Q: What is the target, and how does the starting design sit on it?
The target is a dinitrogenase iron-molybdenum cofactor biosynthesis domain-containing protein from Prolixibacter: MKTIITSKGSELTALFEKRFGRAAYYCIYDENSESISFIPNEQANAHGGAGTNAAGKMLELGIERIVSGDIGPKAKDVLEKFDVEMISLTDTGQTIEQIIRQLKTK
The binder is a nanobody, numbered sequentially along its chain: EVQLVESGGGLVQPGGSLRLSCAASGGTGSIKHMGWFRQAPGKEREFVAAINLREGTTAYADSVKGRFTISADNSKNTAYLQMNSLKPEDTAVYYCAKLGSPSEDDWGQGTLVTVSS

Structure prediction before any mutation:
Amino acid sequence: MKTIITSKGSELTALFEKRFGRAAYYCIYDENSESISFIPNEQANAHGGAGTNAAGKMLELGIERIVSGDIGPKAKDVLEKFDVEMISLTDTGQTIEQIIRQLKTK
Amino acid sequence: EVQLVESGGGLVQPGGSLRLSCAASGGTGSIKHMGWFRQAPGKEREFVAAINLREGTTAYADSVKGRFTISADNSKNTAYLQMNSLKPEDTAVYYCAKLGSPSEDDWGQGTLVTVSS
Repeated sequence: MKTIITSKGSELTALFEKRFGRAAYYCIYDENSESISFIPNEQANAHGGAGTNAAGKMLELGIERIVSGDIGPKAKDVLEKFDVEMISLTDTGQTIEQIIRQLKTK
Repeated sequence: EVQLVESGGGLVQPGGSLRLSCAASGGTGSIKHMGWFRQAPGKEREFVAAINLREGTTAYADSVKGRFTISADNSKNTAYLQMNSLKPEDTAVYYCAKLGSPSEDDWGQGTLVTVSS
């Protein structure tokens, strides 16, 4: 399973970012290979369509699950149509590493 | 192992229409989702449309909603992009892709669409 976690930075010590379309980075956690990588969000400062563009990016990357906080209605519509699971977190004080650790324990 | 071939690009006037095709060959039995992306000169590649091949559900970028329609013919392993009411800002190289892989190997070679009077 490939999971995206919205992040404020490009390191495991970075803080979780609750904004989906405006996050500075996306952390890609691939459970099958146990790989972790970070990509910058090129649309973070777009004037419009950031959420929809981000949703399209998730489809491009083959993402099956998104861990974020605030996902806009247009982005949700796209993601739901393509069976992408969305997990909303309210605790914004966690690091990416802490979130990944929680995902591993199920 | 999957080969994707785009066709149907060309020069068209504003307000005109084009139909793009993406034919998939090779190990195509595992393709679940297909999509169209485009890249204009000096710009980042952007999402255009996606289709779930089994359910037929579709999604579109805001900039093309209402003007473009993605469809598929599973018996031919082909996806289509019907582009209507074309604008100069639609000028780009259009790529089709098998979705669900982070690899560049899942992209077609691209077909150029130019919208100019």

A: It lies against a mostly helical surface. Binder His33 and Ala50 rest on target Phe82, Ala59 on Val78, and Leu99 on Leu59. From the framework, Phe47 covers target Gly56, Phe37 and Trp107 flank Glu60, and Arg45 and Asp62 form salt bridges with Glu60 and Lys74. All structures and outcomes here are computed predictions, unverified by measurement. Each candidate is compared with the parent, the best design so far.

Q: If we swap in Glu55 to Arg and Glu104 to Pro, does the binder hold on any differently?

A: Yes, it is predicted to hold better. In CDR2, Glu55 has no steady contact, whereas arginine forms a salt bridge with target Asp83 and a hydrogen bond to the Glu80 backbone. Position 104, in CDR3, makes no lasting contact either way. The new charge pairing is a plausible cause, but the substitutions come together, so neither can take the credit. Both carry forward.

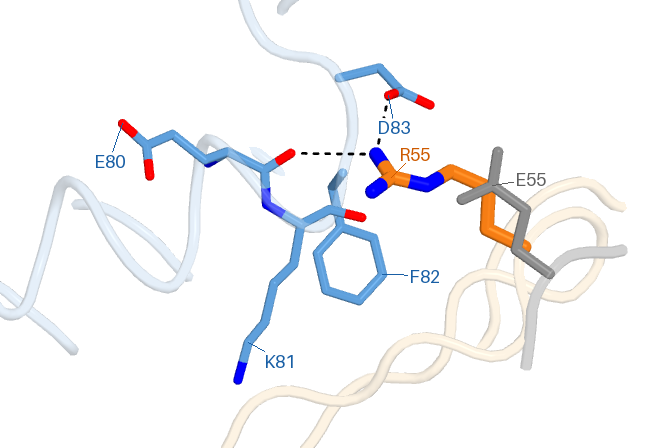
Glu55 to Arg near target Glu80, Lys81, Phe82 and Asp83, with the old side chain gray, the new one orange and target residues blue. Only one of the repeated predictions is pictured each time, with dashes for its possible hydrogen bonds; the text counts only contacts that most of the models share.

Q: How does Ala59 to Trp compare with the parent in affinity?

A: It is predicted to fall far short. This CDR2 alanine sits against target Val78, and with tryptophan no reliable bound arrangement emerges. The large ring probably cannot fit where a methyl group does.

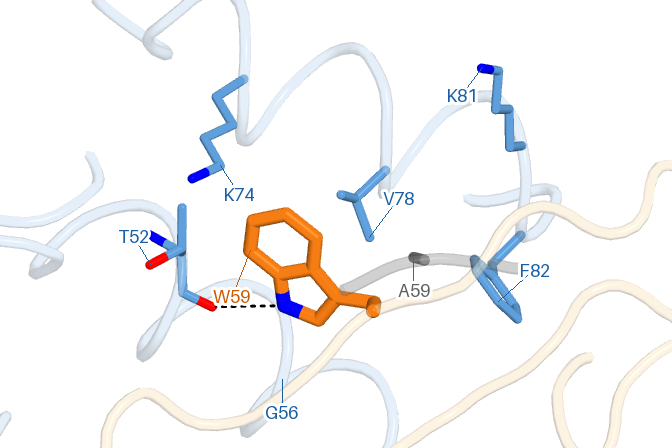
Ala59 to Trp, with target Gly56, Lys74, Val78 and Phe82.

Q: Could Ile51 to Leu weaken the interaction?

A: Unlikely; modelled binding stays similar. Both side chains at this CDR2 position only graze target Phe82, so rearranging the branch seems to matter little. Ile51 stays.

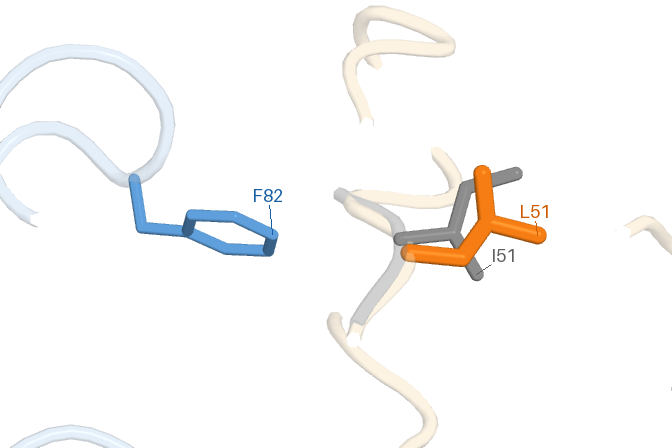
Ile51 to Leu beside target Phe82.

Q: Does the binder hold on differently with Asn52 to Asp?

A: Yes, its predicted hold improves, and this becomes the parent. In CDR2, Asn52 donates a hydrogen bond to the target's Lys81 backbone and leans on Phe82; aspartate loses that bond and only brushes the ring. Binder Thr57 also loses a bond to Lys81, while the Phe47 backbone gains one to target Asn53. These contacts do not clearly explain the gain.

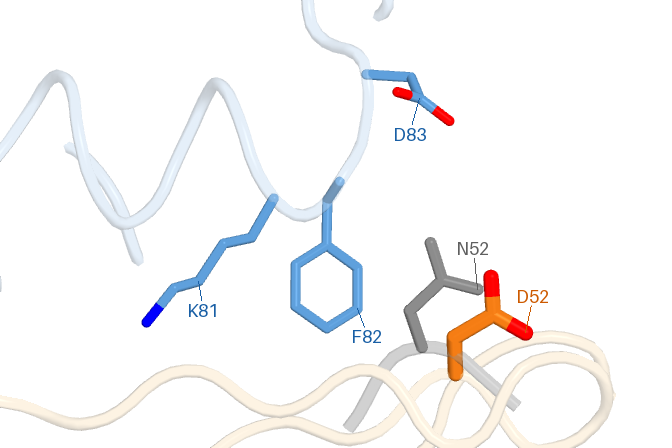
Asn52 to Asp, with target Lys81, Phe82 and Asp83.

Q: How does a candidate with Arg55 to Phe and Gly100 to Tyr compare?

A: Its expected affinity is far lower. Phe55 gives up the salt bridge with target Asp83. In CDR3, Gly100 hydrogen bonds backbone to backbone with target Leu59 and Glu60, whereas tyrosine lies against Gly62 instead. Either loss could hurt, and this candidate cannot separate them.

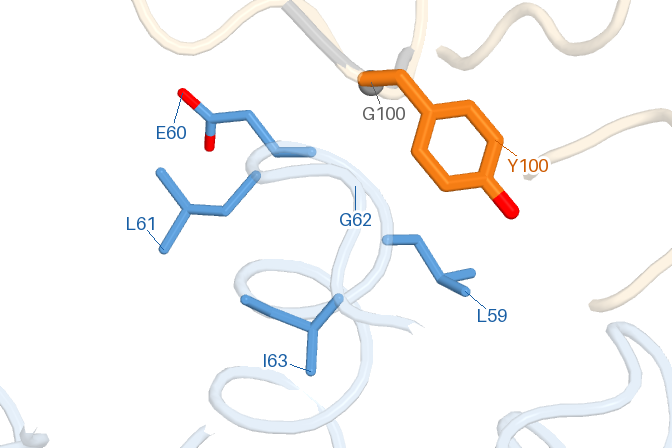
Gly100 to Tyr, with target Leu59, Glu60 and Gly62.

Q: Could His33 to Tyr weaken the interaction?

A: Yes, it is predicted to. The CDR1 tyrosine keeps histidine's contact with target Phe82 and adds a hydrogen bond to Asp83. However, the backbone bonds from binder Phe47 to target Asn53 and from Gly100 to Glu60 disappear. The longer ring may nudge this parent out of position.

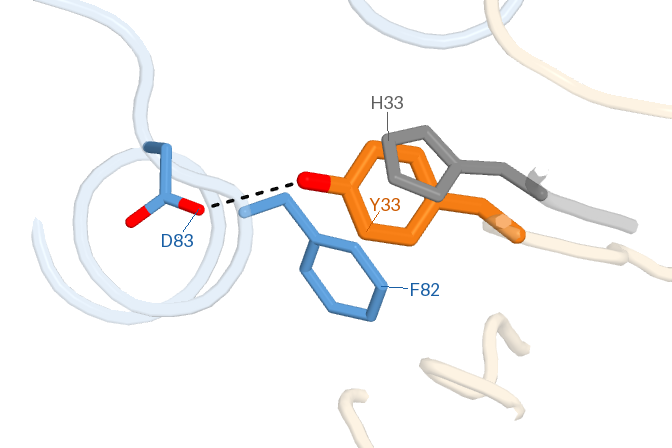
His33 to Tyr, with target Phe82 and Asp83.

Q: If we swap in Pro102 to Tyr, does the hold change?

A: Yes, it loosens in the model. This CDR3 proline hardly reaches target Leu61, while tyrosine settles against both Leu61 and Ile28. The added contact does not explain the decline; perhaps proline's rigidity helps shape the loop.

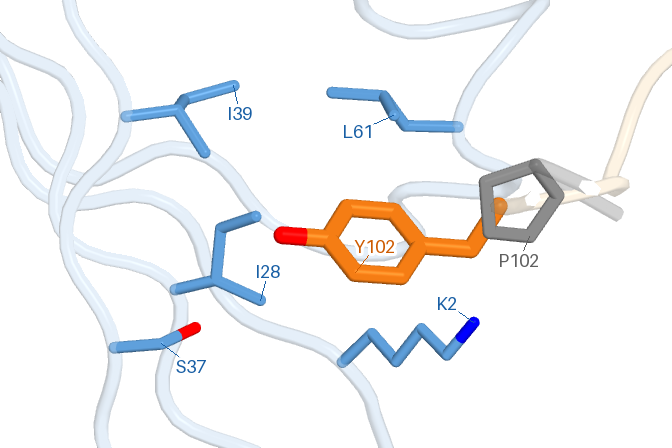
Pro102 to Tyr, with target Lys2, Ile28 and Leu61.

Q: How does Gly100 to Val measure up against the parent?

A: Predicted affinity drops sharply. Glycine's backbone bonds to target Leu59 and Glu60 give way to glancing contacts with Leu59 and Gly62. As with tyrosine, a side chain here probably keeps CDR3 from approaching closely or bending as it does with glycine.

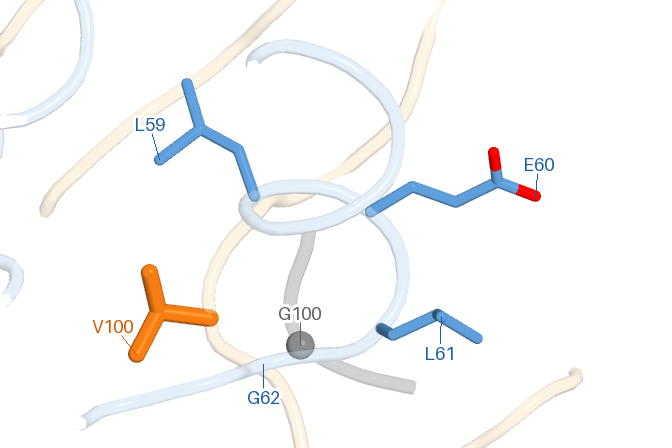
Gly100 to Val, with target Leu59, Glu60 and Gly62.

Q: Could Thr57 to Phe weaken the interaction?

A: Yes, the model suggests it does. Either CDR2 side chain rests on target Lys81, but with phenylalanine the backbone bonds from binder Phe47 to target Asn53 and from Gly100 to Leu59 are lost. Binder Asp52 also nears the like-charged Asp83 of the target. The extra bulk seems to shift the fit.

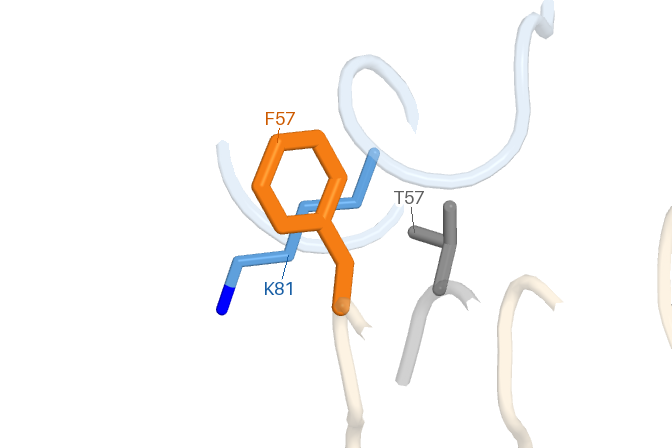
Thr57 to Phe beside target Lys81.

Q: Does Leu53 to Arg change the binder's hold?

A: Not really; it is predicted to be much the same. Neither residue at this CDR2 position steadily touches the target. Binder Arg45 comes near the similarly positive target Lys57, at no evident cost. Leu53 stays.

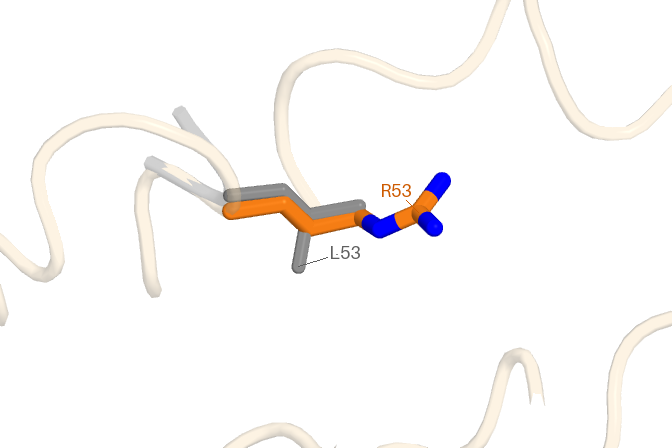
Leu53 to Arg, with no target residue close enough to draw.

Q: How does Ser101 to Glu compare in affinity?

A: It closely matches the parent in the prediction. Both CDR3 residues only skim target Glu60, perhaps too lightly for the added negative charge to matter. Ser101 stays.

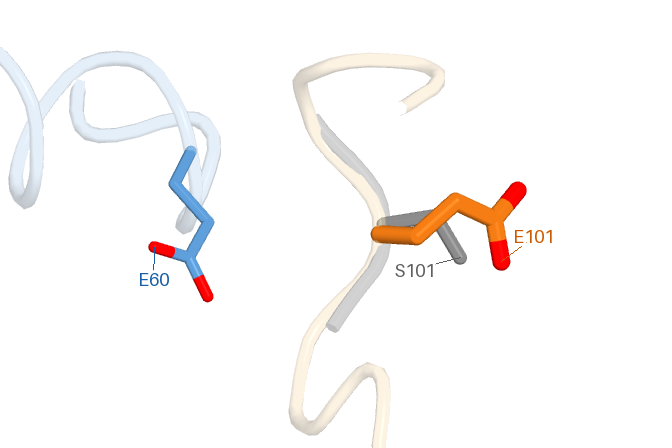
Ser101 to Glu near target Glu60.

Q: Could Ile51 to Leu weaken binding now that Asp52 is next door?

A: Unlikely; computed binding is again similar. Contact with target Phe82 remains marginal for both, and the parent is unchanged.

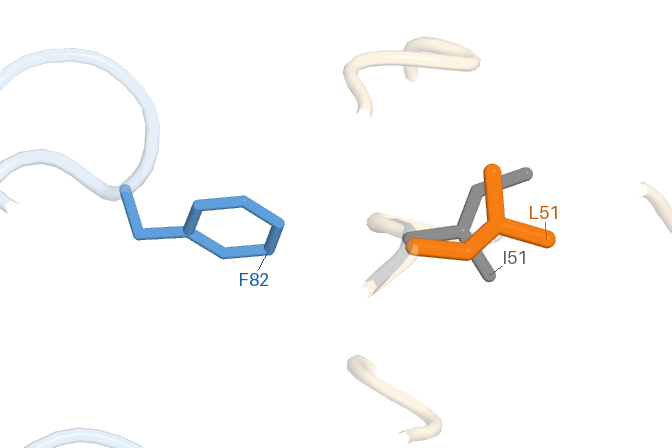
Ile51 to Leu beside target Phe82.

Q: If we swap in Leu99 to Arg, does the binder hold on differently?

A: Yes, it is expected to hold far less well. The CDR3 leucine makes a hydrophobic contact with target Leu59. Arginine reaches Gly62 instead and hydrogen bonds to its backbone, while binder Gly100 loses its bond to Leu59. The new polar contact apparently cannot replace the nonpolar fit.

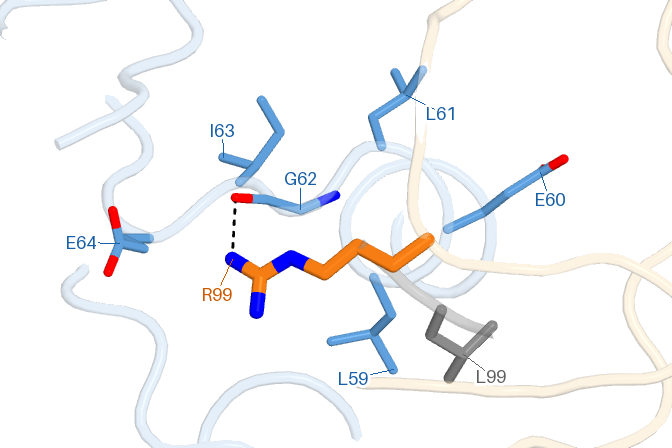
Leu99 to Arg, with target Leu59, Glu60, Gly62 and Glu64.

Q: How does Arg55 to Phe compare on its own?

A: It falls short in predicted affinity. The salt bridge with target Asp83 goes and phenylalanine finds no steady partner, which supports a real role for arginine. The decline is smaller than when Tyr100 accompanies it, suggesting that tyrosine adds its own penalty.

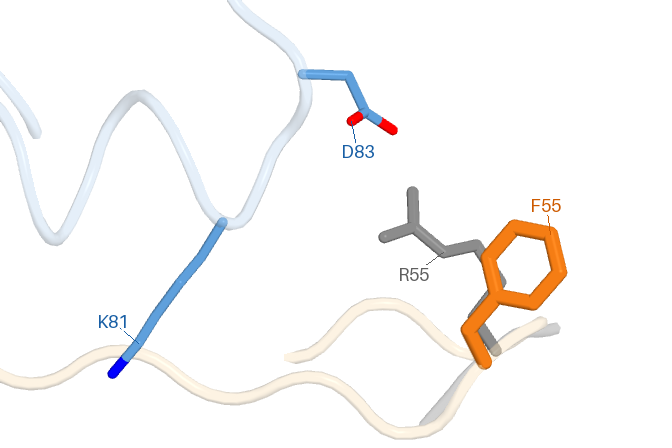
Arg55 to Phe, with target Lys81 and Asp83.

Q: Could Asp105 to Ala weaken the interaction?

A: Unlikely; it is predicted to strengthen it, and this becomes the parent. In CDR3, Asp105 has no stable contact, whereas alanine nestles against target Glu60 and hydrogen bonds with it backbone to backbone. Binder Ser101 now meets target Gly62 and Glu64, while Gly100 releases its backbone bonds and Asp52 nears target Asp83. Removing a negative charge may let the loop resettle on this acidic patch, and the Gly100 bonds themselves appear replaceable.

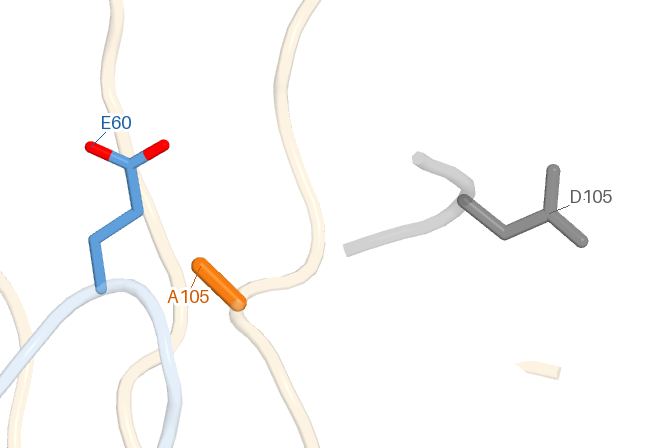
Asp105 to Ala beside target Glu60, with the old binder laid onto the new pose.

Q: Does His33 to Tyr change the hold of this parent?

A: Not really; modelled binding is about the same. Both rings lie against target Phe82. The earlier penalty does not recur, perhaps because the backbone bond between Gly100 and target Glu60 is already gone. His33 stays.

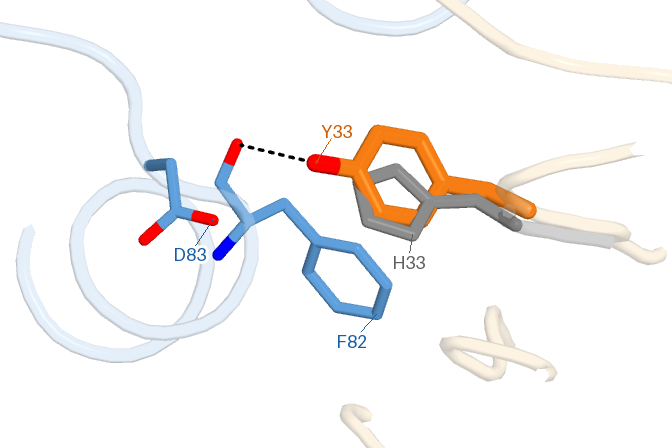
His33 to Tyr, with target Phe82 and Asp83.

Q: Which design is best overall?

A: The one combining Asn52 to Asp, Glu55 to Arg, Glu104 to Pro and Asp105 to Ala. It is predicted to bind far better than the start, with a confidently modelled interface.
Its sequence is: EVQLVESGGGLVQPGGSLRLSCAASGGTGSIKHMGWFRQAPGKEREFVAAIDLRRGTTAYADSVKGRFTISADNSKNTAYLQMNSLKPEDTAVYYCAKLGSPSPADWGQGTLVTVSS

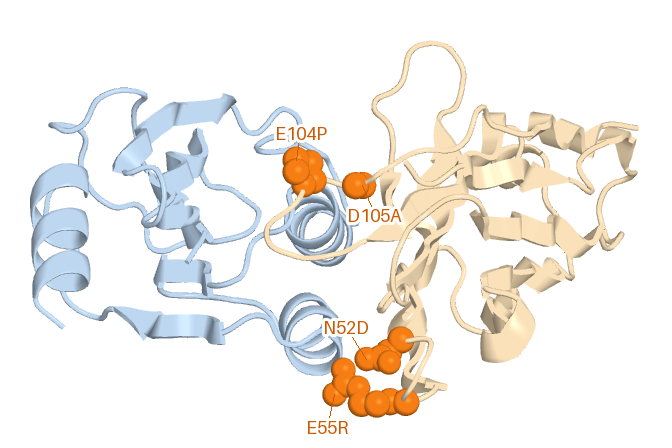
The final complex, with the target pale blue, the binder pale orange and side chains that differ from the start as orange spheres.

Q: What does this target want from a binder?

A: The predictions favor a close fit with well-placed charges. Around target Val78 and Phe82, that means a small residue at binder position 59, with His33 and Ala50 against the Phe82 ring. Thr57 and Thr58 meet target Lys81, and Arg55 supplies a positive partner for Asp83. Asp52 is preferred to asparagine, for unclear reasons.

Near target Leu59 and Glu60, they favor hydrophobic Leu99, glycine at 100, proline at 102 and a small, uncharged Ala105. Framework Phe37, Phe47 and Trp107 cover the helix around target Gly56 and Glu60, and Asp62 pairs with Lys74, though none of these is varied. Binder positions 51, 53 and 101 tolerate the substitutions tried.

They argue against bulk at 57, 59 and 100, a positive charge at 99, and losing Arg55. None of the candidates that introduce a larger aromatic ring improves predicted binding, even when the ring gains contacts.